A tryptophan on a β-strand is the landmark of this site on the small subunit of NAD(P)H-dependent nitrite reductase from Pseudomonadota. The binder is a nanobody (VHH). Every structure and binding outcome here comes from a computed prediction, not a measurement.

Target sequence: MDEAWIKVCDVSKLKPDTVFAAETGDRMIAIFLVEDRYFATENVCPHAYALLSDGWLGGKEIECPLHGARFDIETGALIEGPAECGLKTYPVRVEGEDVQCLIPN

Starting nanobody: QLQLVESGGGLVQAGGSMRLSCAASGFSSNYIMGWHRQAPGKQRELVAKIYDDDTEYDDSVKGRFTISRDNTKNTVYLQMNSLKVEDTAVYYCAAKEKEGGVTKHYWGQGTQVTVSS

Numbering runs sequentially along each chain and follows no antibody scheme. At the start, binder residues I32, H36, L46, A94, K96 and H105 surround that tryptophan, target W56. The binder's CDR3 loop also pairs backbone to backbone with target D17, V19 and A21. Each design is built on, and compared with, the current lead, initially this starting sequence.

## Design 1: G101I

G101I is predicted to hurt binding, and is set aside. In CDR3, G101 makes a backbone hydrogen bond with target A21. The variant has no reliable bound structure, but isoleucine's β-branched side chain may fit this spot poorly.

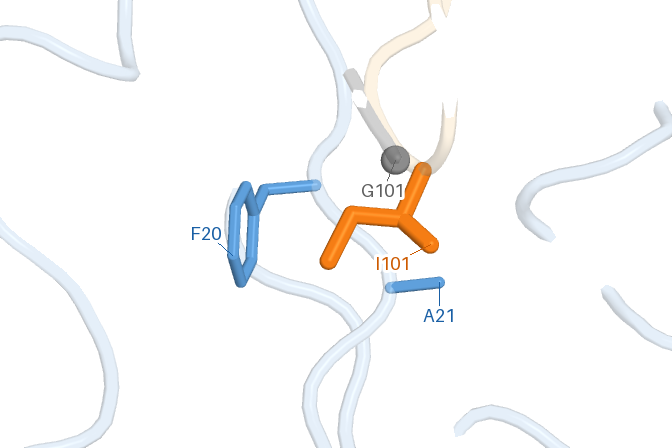
G101I beside target F20 and A21, with the old side chain gray, the new one orange and target residues blue. Only one of the repeated predictions is pictured each time, with dashes for its possible hydrogen bonds; the description keeps to bonds found in a majority of the models.

## Design 2: I32T

With I32T introduced, predicted affinity rises, making this the current lead. This CDR1 residue rests against target W56 before and after. A smaller, more polar group may suit the edge of the ring, though the contacts alone do not explain the gain.

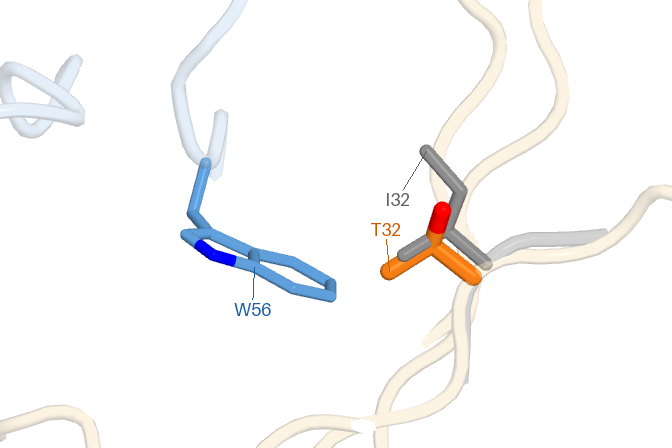
I32T beside target W56.

## Design 3: G100D+H105R

For G100D+H105R, predicted binding is far lower, and neither edit is kept. In CDR3, G100 only grazes target K13 and F20, whereas H105 lies against target W56 and L57 and hydrogen-bonds to the backbone of D17, G55 and L57. The variant cannot be placed reliably. A long, charged arginine may disrupt that network, but the aspartate could also contribute.

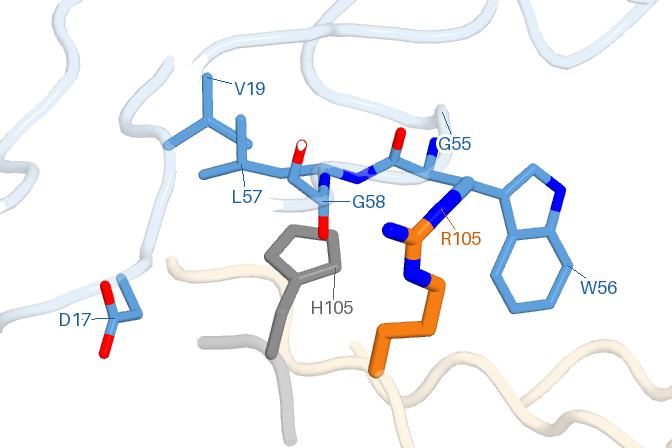
H105R among target D17, G55, W56 and L57.

## Design 4: A95G+T103V

Modelling A95G+T103V suggests much poorer binding, so both CDR3 edits are dropped. A95 only brushes target W56, while T103 hydrogen-bonds to the backbone of target V19 and S53. Valine lacks threonine's hydroxyl and glycine loosens the chain, and either might explain why no dependable complex emerges.

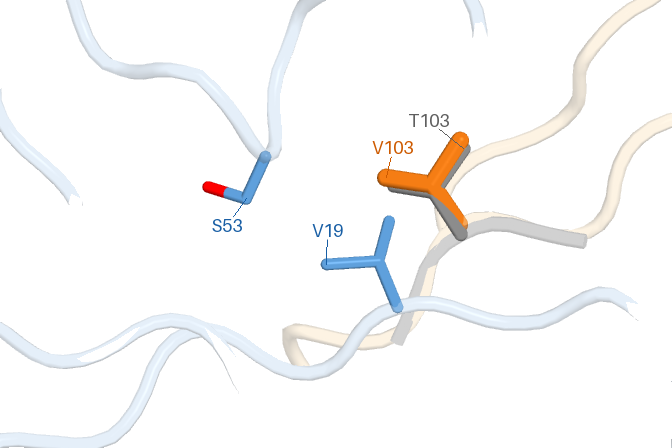
T103V near target V19 and S53.

## Design 5: A94V+K98Y

A94V+K98Y is predicted to hurt binding badly, and the current lead stands. In CDR3, A94 touches target W56 and K98 forms a salt bridge with target D54. The variant's placement is uncertain. Valine may crowd the ring, and tyrosine gives up the positive charge, but their effects cannot be separated.

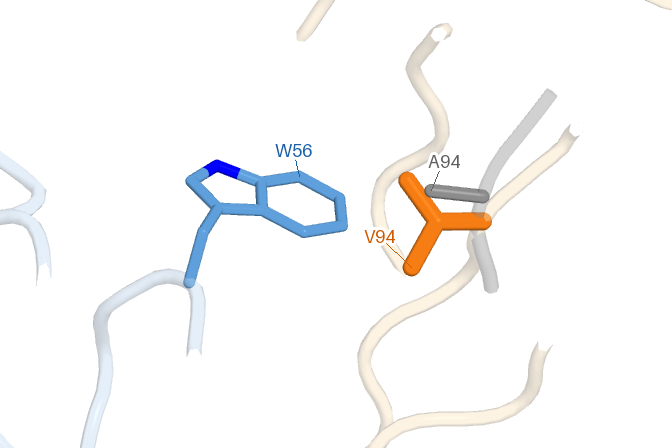
A94V beside target W56.

## Design 6: T32I+E56D

With T32I+E56D introduced, computed affinity falls sharply, and the pair is rejected. The first edit restores isoleucine beside target W56. The second shortens the binder's E56, a CDR2 residue with no lasting target contact. This variant has no clear binding mode although the start, also with I32, has one. That implicates E56D too, for reasons the contacts do not reveal.

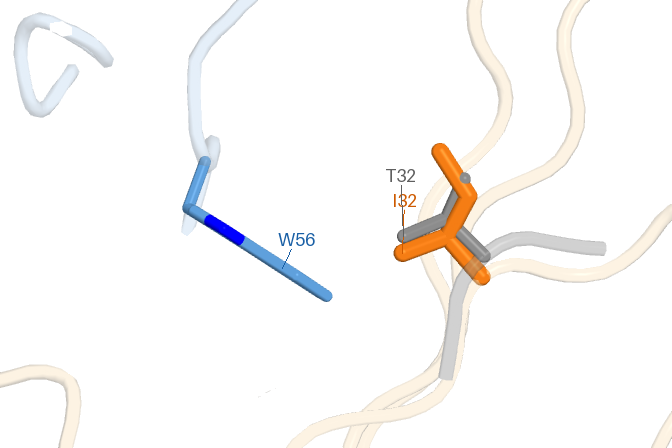
T32I beside target W56.

## Design 7: K49F

For K49F, expected binding is much lower, so lysine stays. K49 in CDR2 leans on target W56, and the variant has no trustworthy docked arrangement. Aromatic rings often pair well, but a rigid phenyl group may not fit where a flexible chain does.

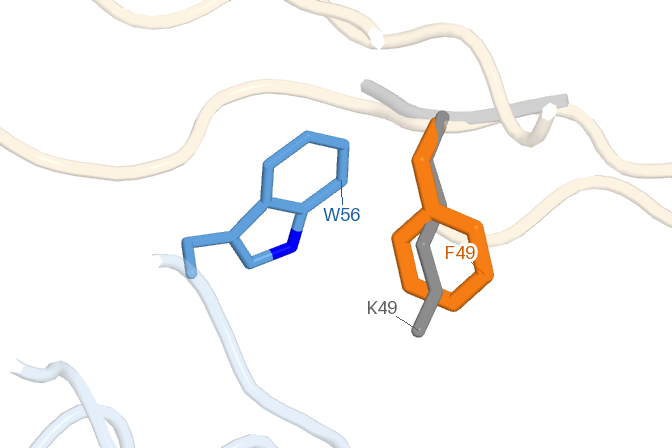
K49F beside target W56.

## Design 8: K96W

The prediction for K96W points to far poorer binding, and the edit is discarded. K96 in CDR3 lies along target W56 and hydrogen-bonds to the backbone of D54 and G55. Tryptophan yields no reliable complex, plausibly because it adds bulk and removes the amino group that reaches those backbone oxygens.

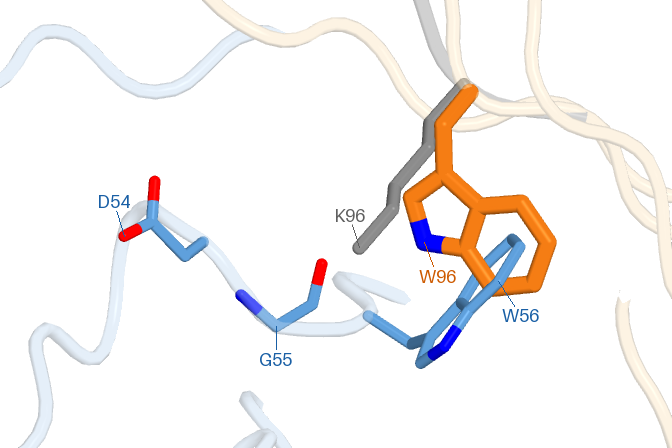
K96W laid onto the current lead's pose, near target D54, G55 and W56.

## Design 9: G101A+T103D

G101A+T103D is expected to damage binding severely, and is not carried forward. Binder G101 and T103 pair with the backbone of target A21 and V19, and T103 also bonds to target S53. The new geometry is unresolved. Aspartate is a poor strand former and may upset the pairing, though alanine's share is unknown.

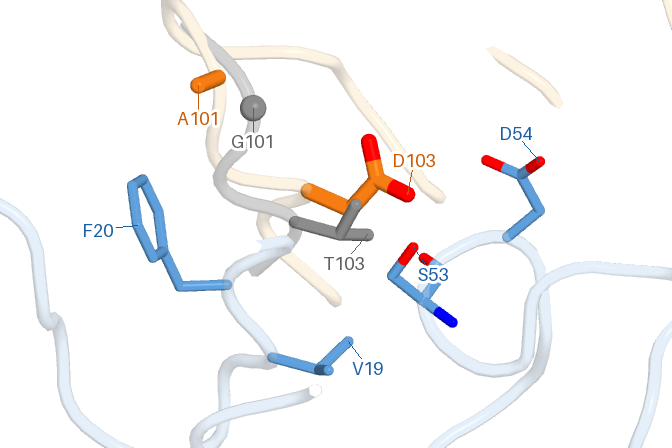
G101A+T103D near target V19, F20, S53 and D54.

## Design 10: A94W

With A94W introduced, predicted affinity drops steeply, so alanine remains. Its methyl group sits against target W56, and the variant finds no convincing fit. Both larger residues tried here appear in much poorer designs, suggesting that space is tight.

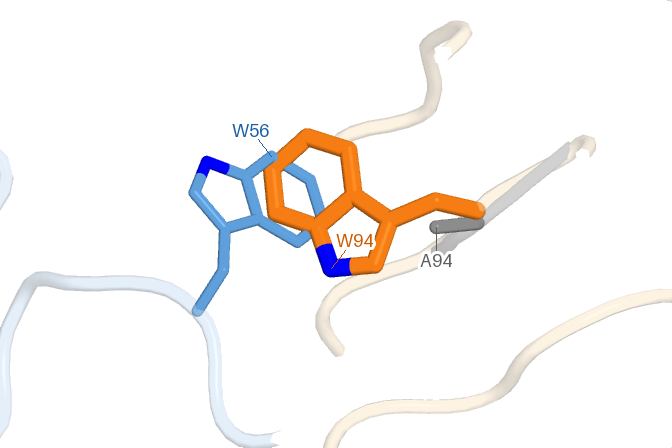
A94W overlaid on the current lead's pose, beside target W56.

## Design 11: G100E+H105Y

For G100E+H105Y, predicted binding is higher, and both edits join I32T in the current lead. Where glycine made only glancing contact, E100 forms a salt bridge and a backbone hydrogen bond with target K13. Y105 keeps histidine's bonds to target D17 and G55 and its packing against W56 and L57. It adds contact with V19 and trades the bond to L57 for one to S53. Either edit could supply the gain.

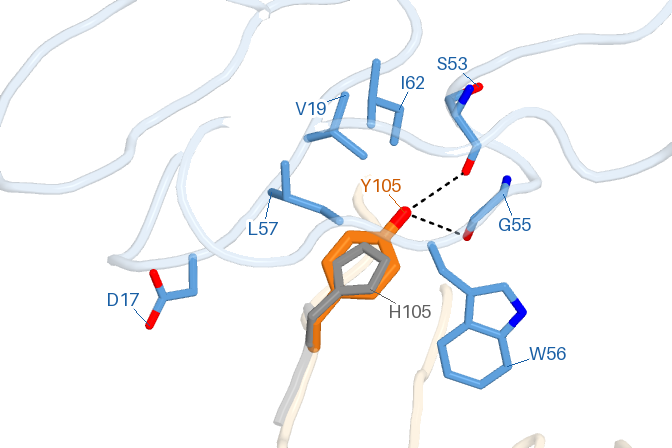
H105Y among target D17, V19, S53, G55, W56 and L57.

## Design 12: G101L+Y105V

Modelling G101L+Y105V suggests better binding, and this becomes the current lead. L101 keeps the backbone bond to target A21 and adds nonpolar contact with F20 and A21. V105 retains only the contact with target W56.

Elsewhere, binder K49 touches target W56 and bonds to the backbone of P65. Binder K96 settles against target D54 but loses its bond to G55, and E100 loses both links to target K13. The new packing may outweigh these losses, though neither edit is tested alone.

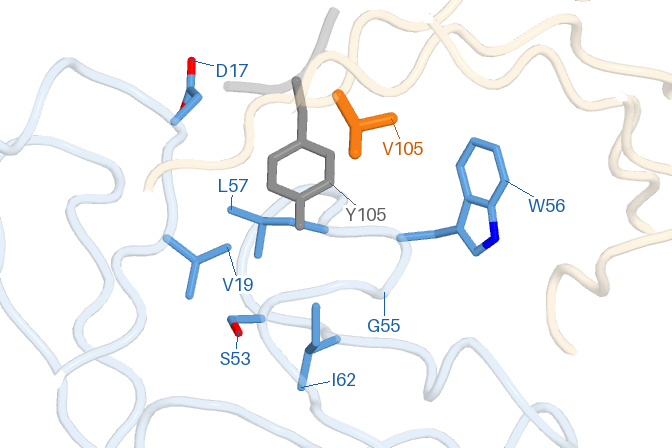
Y105V among target D17, V19, S53, G55, W56 and L57.

## Design 13: L101T+V105L

L101T+V105L is predicted to weaken binding greatly, leaving the current lead in place. L101 covers target F20 and A21, and V105 meets target W56. Threonine offers less nonpolar surface and leucine reaches farther than valine, but without a credible bound structure the cause stays open.

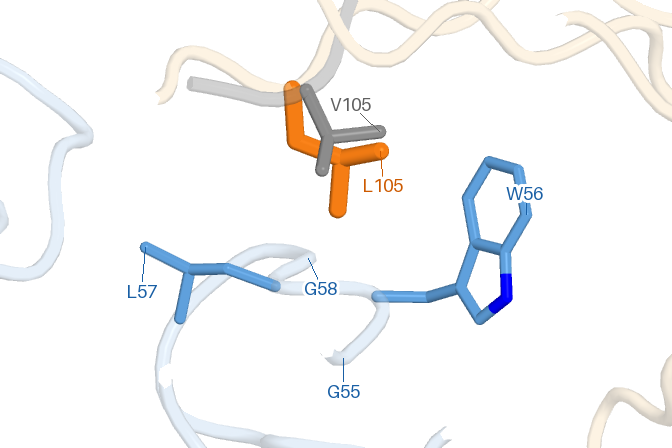
V105L laid onto the current lead's pose, near target G55, W56, L57 and G58.

## Design 14: L101V+V105F

With L101V+V105F introduced, modelled affinity falls, and neither edit is adopted. V101 keeps leucine's contacts. F105 touches target V19, G55 and L57 as well as W56, and regains the backbone bond to D17. Binder K96 and W107 each recover a contact, but K49 loses its hold on target W56 and P65, and K96 its packing on D54. A better-connected residue need not mean a better interface overall.

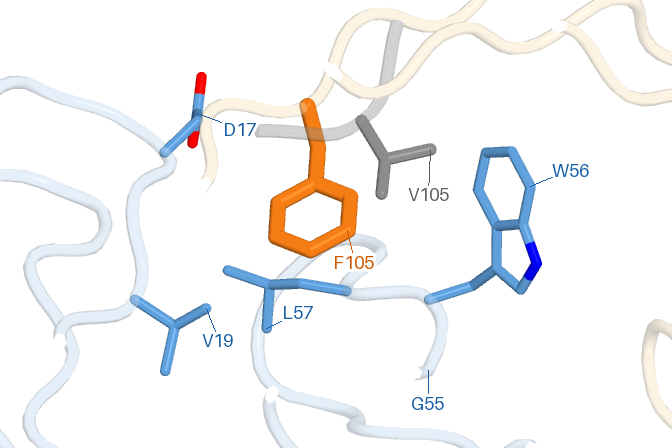
V105F among target D17, V19, G55, W56 and L57.

## Design 15: K96D

For K96D, computed binding is far lower, so lysine is retained. K96 rests on target D54 and W56 and bonds to the D54 backbone. The variant's position cannot be established. Aspartate's side chain cannot donate that hydrogen bond, and its charge probably repels D54.

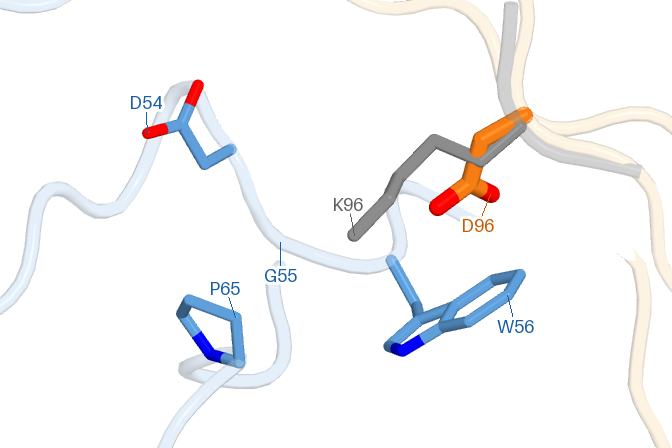
K96D overlaid on the current lead's pose, near target D54, G55, W56 and P65.

## Design 16: L101G+V102T

The prediction for L101G+V102T suggests roughly unchanged binding, and the current lead is kept. G101 preserves the backbone bond to target A21 but gives up leucine's packing. T102 still touches target T18, leaves F20 and gains a hydrogen bond to the K13 backbone. Binder W107 also loses contact with target G58. The added bond may offset the lost packing.

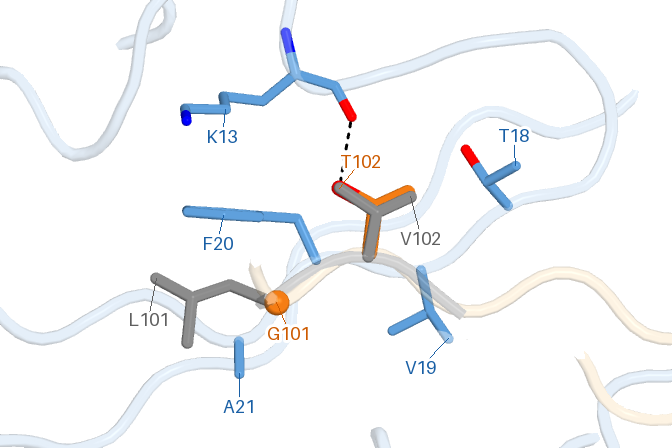
L101G+V102T near target K13, T18, F20 and A21.

## What the target wants

The best overall is design 12, which differs from the start by I32T+G100E+G101L+H105V and is predicted to bind far better.

Final sequence: QLQLVESGGGLVQAGGSMRLSCAASGFSSNYTMGWHRQAPGKQRELVAKIYDDDTEYDDSVKGRFTISRDNTKNTVYLQMNSLKVEDTAVYYCAAKEKEELVTKVYWGQGTQVTVSS

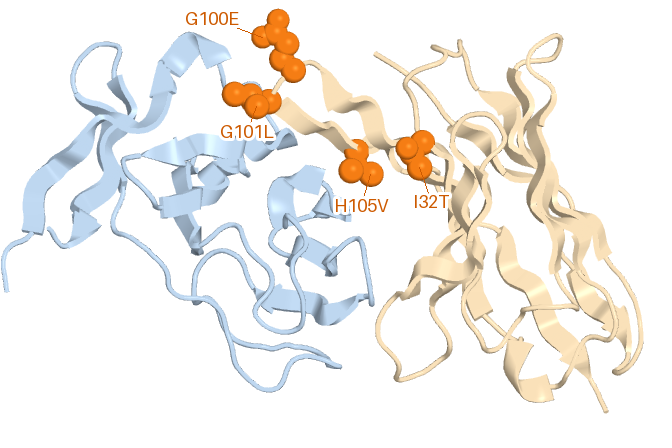
The final complex, with the target pale blue, the binder pale orange and side chains that differ from the start as orange spheres.

The predictions favor a close fit around target W56, built from binder T32, H36, L46, K49, A94, K96, V105 and W107. Single edits support threonine over isoleucine at 32, a small residue at 94 and flexible lysines at 49 and 96. Positive charge at binder 96 and 98 complements target D54.

They also favor CDR3 running along the target strand, with binder 101 and 103 bonded to the backbone of target A21 and V19. Threonine appears to suit 103, and leucine at 101 with valine at 105 does well, although glycine at 101 does about as well alongside T102. This evidence comes from paired edits, so these residues are best chosen in combination.

The predictions argue against bulky aromatics at binder 49, 94 and 96, an acid at 96 and isoleucine at 101.